The target is a toxin from the cyanobacterium Tolypothrix bouteillei VB521301. Its site consists mostly of loops, mixing charged and hydrophobic side chains, with a few helix and strand residues alongside.

Target sequence: MSSNESETNNVEPPEVKLTAPNLSDSEKTEESTIDIDLSEKWLVVAKNRRVYREWEALTNRYPQNCYRCYQDLCTSPTTRKQGCVFPLKGKAYKGVWEYEVASGDRVYYIPNTEKLKVIIYYAGKHISPAPKP

The starting design is an 87-residue helical minibinder: DRELRRRLRRLDRIFRRFARKVREKARARGEEPEAEAFLAGLRERVRRRTEAGRLRTAQQYVFYMVDRYWEFRREYARRHPGQSRLQ

Modelled complex:
Amino acid sequence: MSSNESETNNVEPPEVKLTAPNLSDSEKTEESTIDIDLSEKWLVVAKNRRVYREWEALTNRYPQNCYRCYQDLCTSPTTRKQGCVFPLKGKAYKGVWEYEVASGDRVYYIPNTEKLKVIIYYAGKHISPAPKP
Amino acid sequence: DRELRRRLRRLDRIFRRFARKVREKARARGEEPEAEAFLAGLRERVRRRTEAGRLRTAQQYVFYMVDRYWEFRREYARRHPGQSRLQ
């Protein structure tokens, strides 16, 4: 059987678009206060499916913190927050930012201002040295 | 079923508010036909996802709709270079 399937050169699956983490459904009173903001947003993606699964696992552990992280990456991924959101130093980390989701957990990402896009390449336990892109 | 009807009513309320804002921006840009086409397609997509249990809270609706709006805006800008929002 010749390969019915496939293009071997697209082996790496494309980036996976993130959606907002689920929060608990407390719902009736919250609806009327939800702001609908159409301001230009950054597209936030995981680099691949493995990173996406790591992000989802992180959202299960820290749903509110990851919700805030997602919002911050969508609106202001290049705004420093002391001790929490900052660019990494060093040639191996050019363009890389760190977001502290919890005291022991981090998200590392690369914002692209020209495309208004954020690529998350790591989500999980804080490791030293920081994961390379 | 009662839960689905509740979610669809929530969808309708949120979608109405969202669509109003989209139309306001489209009117300011002279893009009403494109915005109406986007809204019609979005309405159906959101309804199907609600029926499938994939969307249920007001927050989920807002994020889903806003994400789709910016897909639409980026595609529109790709098709109309030189008419982008900045200039």

All structures here are modeled, so every effect on binding is a prediction rather than a measurement. Each step mutates the baseline, the best design so far.

## Step 1: W70Q+E71D

In binder helix 3, W70 lies against target residues L38 to K41, while E71 has no stable partner. Under W70Q+E71D, predicted affinity goes up sharply, and the variant becomes the baseline. Q70 hydrogen-bonds to the target backbone at S39 and K41, and D71 forms a salt bridge with target K17. That charge pair may help, though neither mutation is tested alone.

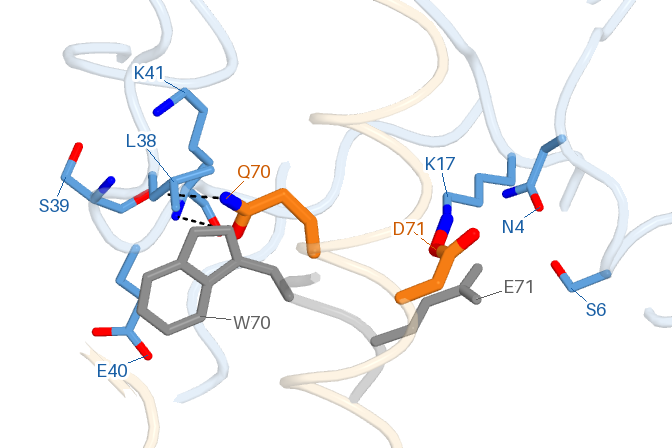
W70Q+E71D near target K17 and L38 to K41, with old side chains gray, new ones orange and target residues blue. Throughout, dashed lines are the polar contacts of just the one model drawn; the text follows the consensus of the predictions, so the two can differ.

## Step 2: R45G+Q59F+D71K

R45, in helix 2, makes no lasting contact; Q59, in helix 3, grazes target I34 and Y67; D71 pairs with target K17. For this variant, the interface is predicted to bind far worse. No reliable pose emerges, but K71 plausibly repels the target lysine.

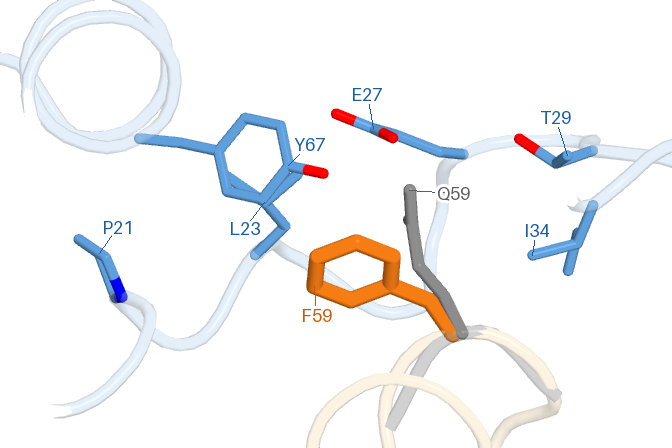
Q59F overlaid on the baseline pose, near target L23, I34 and Y67.

## Step 3: A26G+R45H+Q70D

A26, in helix 1, and R45 lack steady partners, while Q70 bonds to the target backbone. With these mutations, the binder's modeled hold tightens, and all three are kept. D70 trades the backbone bonds for a salt bridge with target K41. This is the likeliest cause, since G26 and H45 remain unengaged, though their effects are not separated.

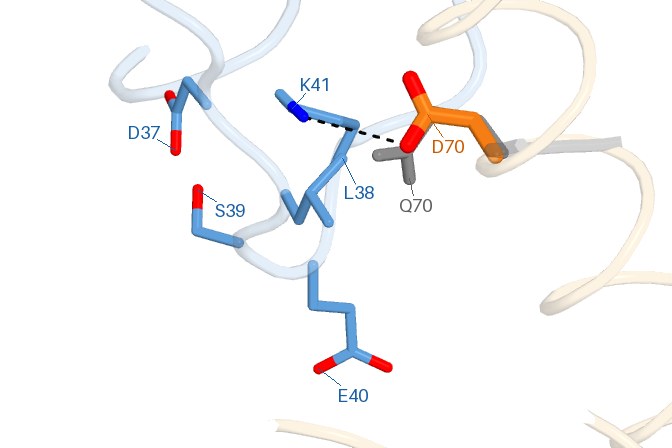
Q70D beside target residues D37 to K41.

## Step 4: Q59E+D70E+D71N

Q59 rests against target S26 and I34, and the two aspartates pair with target K41 and K17. What happens to computed binding is that it drops steeply. E59 touches target I34 and Y67, but neither the longer E70 nor the neutral N71 keeps its salt bridge, which probably contributes.

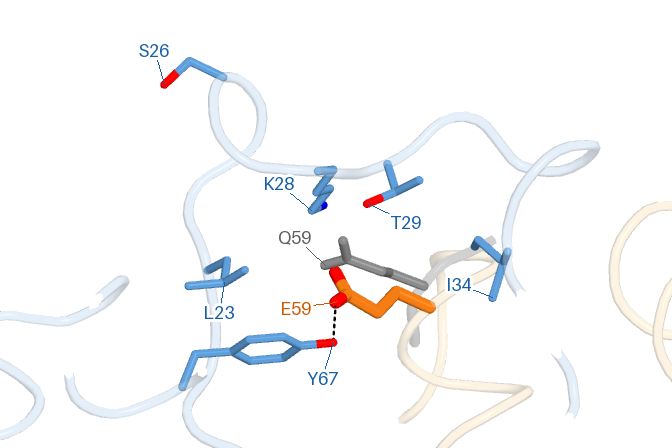
Q59E among target S26, I34 and Y67.

## Step 5: D67H+R74V

In helix 3, D67 pairs with target K17; R74 sits near that like charge and touches target L43. In the models, D67H+R74V appears to compromise binding severely. H67 meets target K41 and C74, while V74 loses contact. Giving up a salt bridge and some packing seemingly outweighs any relief from repulsion.

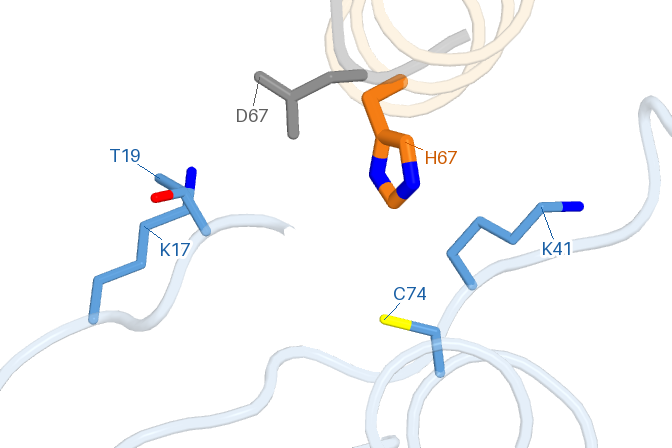
D67H with target K17, K41 and C74.

## Step 6: A58G+R68G+D71Y

A58 touches target E31, R68 lies near target K17, and D71 pairs with that lysine. The combination is likely, relative to the baseline, very detrimental to predicted binding. The pose is unresolved; two glycines may destabilize helix 3, and tyrosine lacks the aspartate's charge.

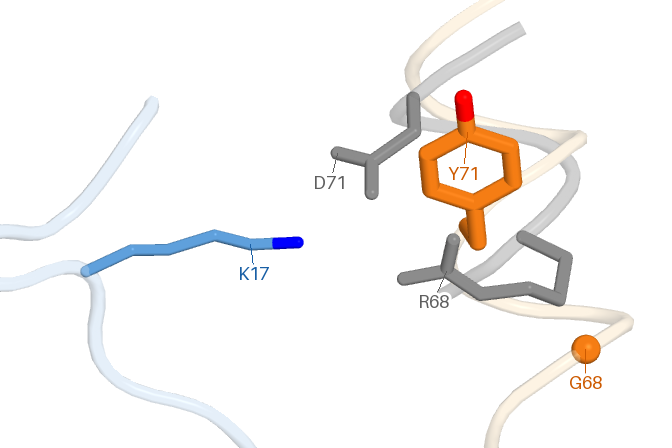
D71Y+R68G overlaid on the baseline pose, near target K17.

## Step 7: R10L+R56M+R74L

R10, in helix 1, brushes target E31; loop residue R56 pairs with target E27; R74 contacts target L43. Under these mutations, expected affinity goes down greatly. Both leucines touch the same partners, but M56 disengages. The lost salt bridge may matter, although binder R29 and R73 gain others with target E40.

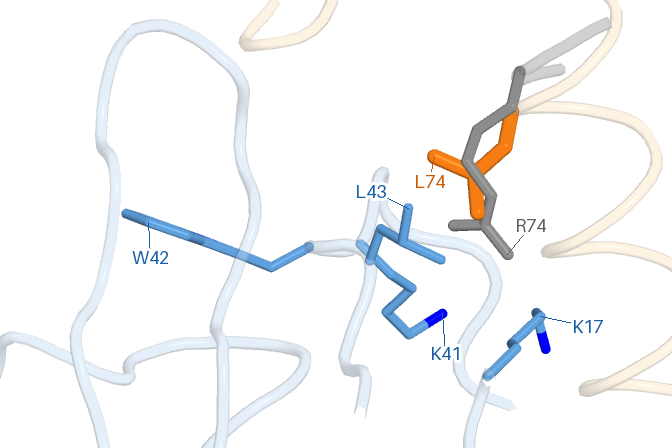
R74L near target K17, W42 and L43.

## Step 8: Q59M+V66T+D71E

Q59 contacts target S26 and I34, V66 in helix 3 skims target I36 to L38, and D71 pairs with target K17. For this variant, the modeled interface binds worse. E71 keeps the salt bridge, but M59 loses target S26, and binder K25 leaves target L38. Poorer packing may be responsible.

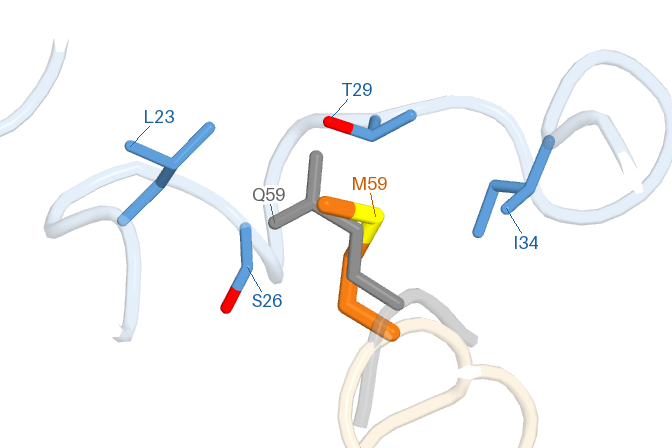
Q59M among target L23, S26 and I34.

## Step 9: T57L+V66R

Loop residue T57 hydrogen-bonds to target S26, and V66 lightly touches target L38 and K41. With T57L+V66R, the predicted hold loosens drastically. No dependable pose shows why, but leucine lacks threonine's hydroxyl, and arginine may crowd the interface or repel target K41.

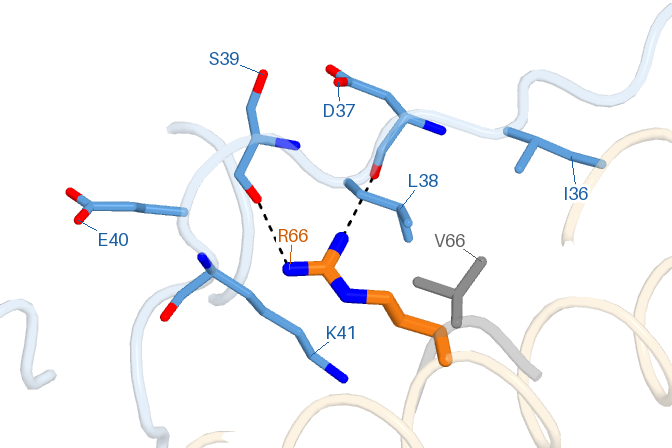
V66R beside target residues I36 to K41.

## Step 10: R17H+R74Y

From helix 1, R17 hydrogen-bonds to the target backbone at E31 and I34; R74 contacts target L43. What happens to predicted binding is that it goes down. H17 only rests against target I36, presumably too short for those bonds. Y74 keeps its packing and bonds to the backbone of target K115, apparently without compensating.

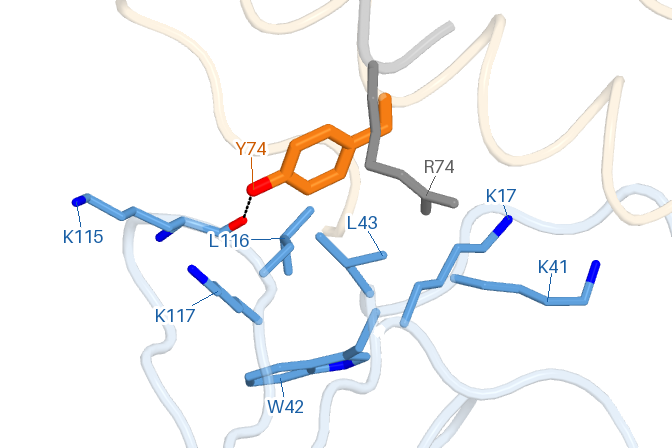
R74Y with target K17, L43 and K115.

## Step 11: R56T+V66I

R56 pairs with target E27, and V66 grazes target I36 to L38. By computation, R56T+V66I appears to compromise binding heavily, leaving the binder's placement uncertain. Threonine cannot form the salt bridge, a possible cause shared with step 7, though the bulkier isoleucine may contribute.

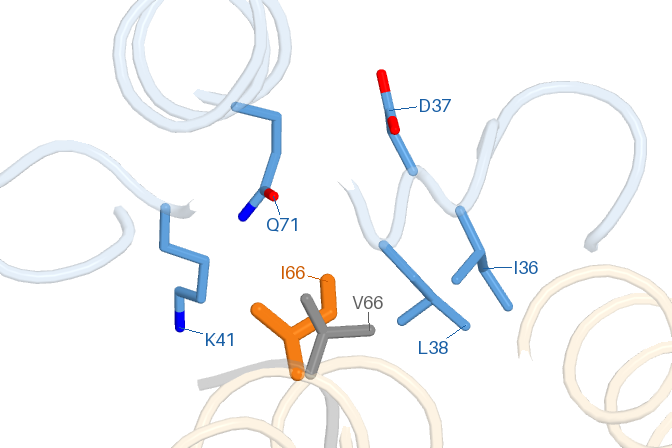
V66I near target I36, L38 and K41.

## Step 12: I14L+F63D

I14, in helix 1, touches target E31; F63, in helix 3, lies against target A20 and Y67. I14L+F63D is likely beneficial for predicted binding, and both mutations join the baseline. Those contacts persist, D63 and binder Q59 gain hydrogen bonds to target Y67, and binder Q60 regains one to target N22. This polar network plausibly helps, but L14's share is unknown.

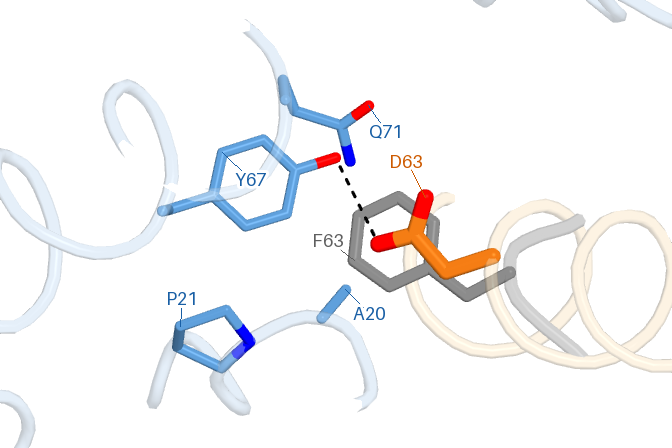
F63D with target A20, Y67 and Q71.

## Step 13: V62I+S84A

V62, in helix 3, sits against target I34 and I36; loop residue S84 has no regular partner. Under V62I+S84A, predicted affinity holds about steady, and the baseline stays. I62 keeps both contacts, suggesting that this hydrophobic patch accepts an extra carbon without rewarding it.

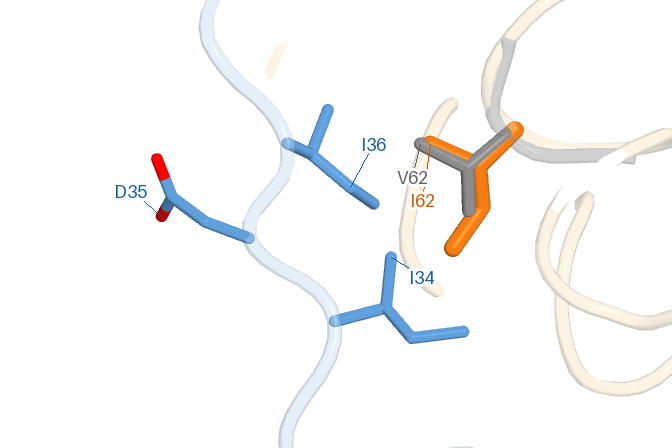
V62I beside target I34, D35 and I36.

## Step 14: R10E+D71K

R10 brushes target E31, and D71 pairs with target K17. For this variant, the interface is expected to bind much worse. E10 meets target E31, K71 disengages, and binder D70 loses its salt bridge. Both reversals bring like charges to the site, so repulsion is a reasonable explanation.

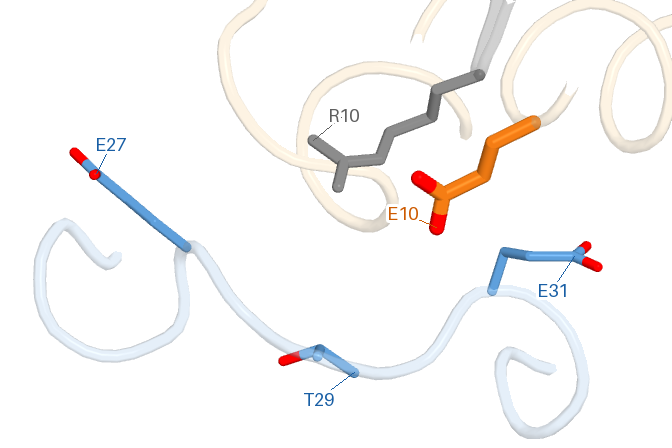
R10E near target E27, T29 and E31.

## Step 15: V22W+A58F

V22, in helix 1, touches target L38, and A58 touches target E31. With V22W+A58F, the computed hold loosens greatly. The model settles on no clear pose; perhaps the aromatic rings cannot fit where small side chains sit.

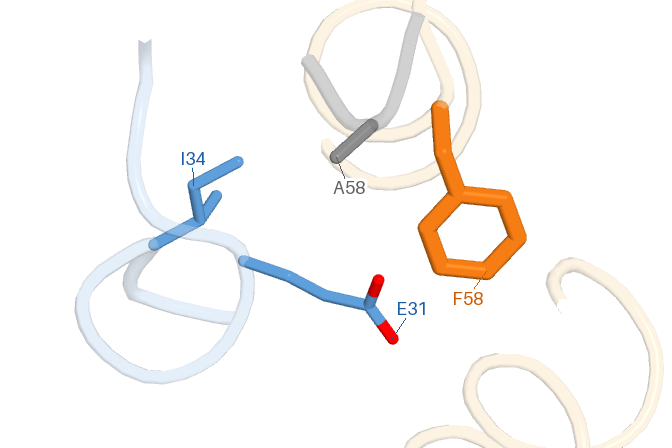
A58F overlaid on the baseline pose, near target E31 and I34.

## Step 16: R17Q+V62E

R17 bonds to the target backbone, and V62 contacts target I34 and I36. What happens to modeled binding is that it falls sharply. Q17 loses the backbone bonds, and E62 places a charge against two hydrophobic side chains. Either could be costly, as could the accompanying loss of binder D70's salt bridge.

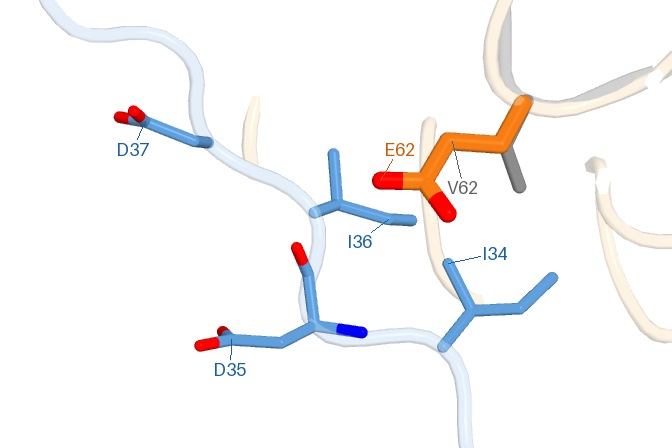
V62E beside target residues I34 to D37.

## Step 17: L14I+D70W+D71E

L14 touches target E31, while D70 and D71 pair with target K41 and K17. In the prediction, these mutations appear to compromise binding badly. W70 recovers its original contacts and E71 keeps a salt bridge, but those from binder positions 67 and 70 vanish. Charge pairing seems more valuable here than broad packing.

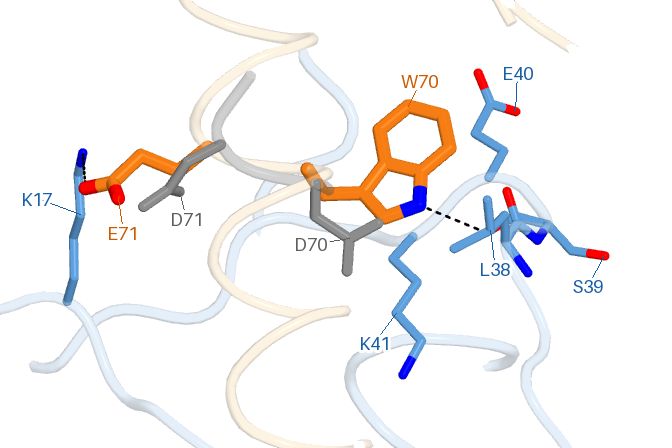
D70W+D71E near target K17 and L38 to K41.

## The resulting design

The best design comes from step 12. It carries I14L+A26G+R45H+F63D+W70D+E71D and is predicted to bind far better than the start.

Final sequence: DRELRRRLRRLDRLFRRFARKVREKGRARGEEPEAEAFLAGLREHVRRRTEAGRLRTAQQYVDYMVDRYDDFRREYARRHPGQSRLQ

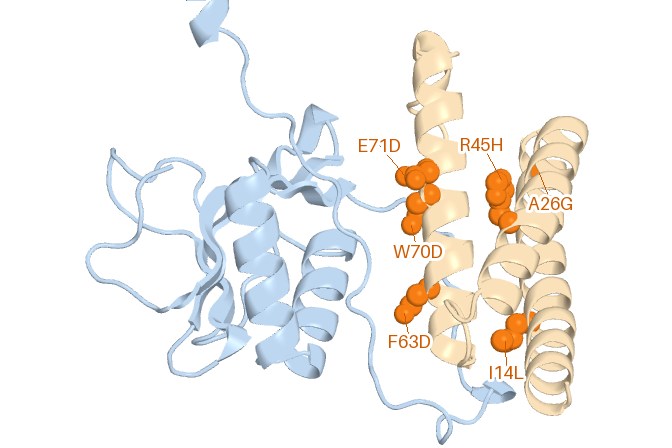
The final complex, with the target pale blue, the binder pale orange and side chains that differ from the start as orange spheres.

## What the target wants

Because every step combines mutations, preferences at single positions are inferences. The predictions favor aspartates at binder positions 67, 70 and 71, facing target K17 and K41, and hydrogen-bonding side chains at 59, 60 and 63, facing target Y67 and N22. They also favor keeping binder R17 to reach the target backbone, and R56 and T57 near target E27 and S26. Target I34, I36 and L38 suit hydrophobic partners: binder F18, V22, Y69 and either valine or isoleucine at 62.

On the binder, the predictions argue against removing or reversing the lysine-facing charges, shortening R17, placing a charge at 62, replacing V66, or putting bulky rings at 22 and 58.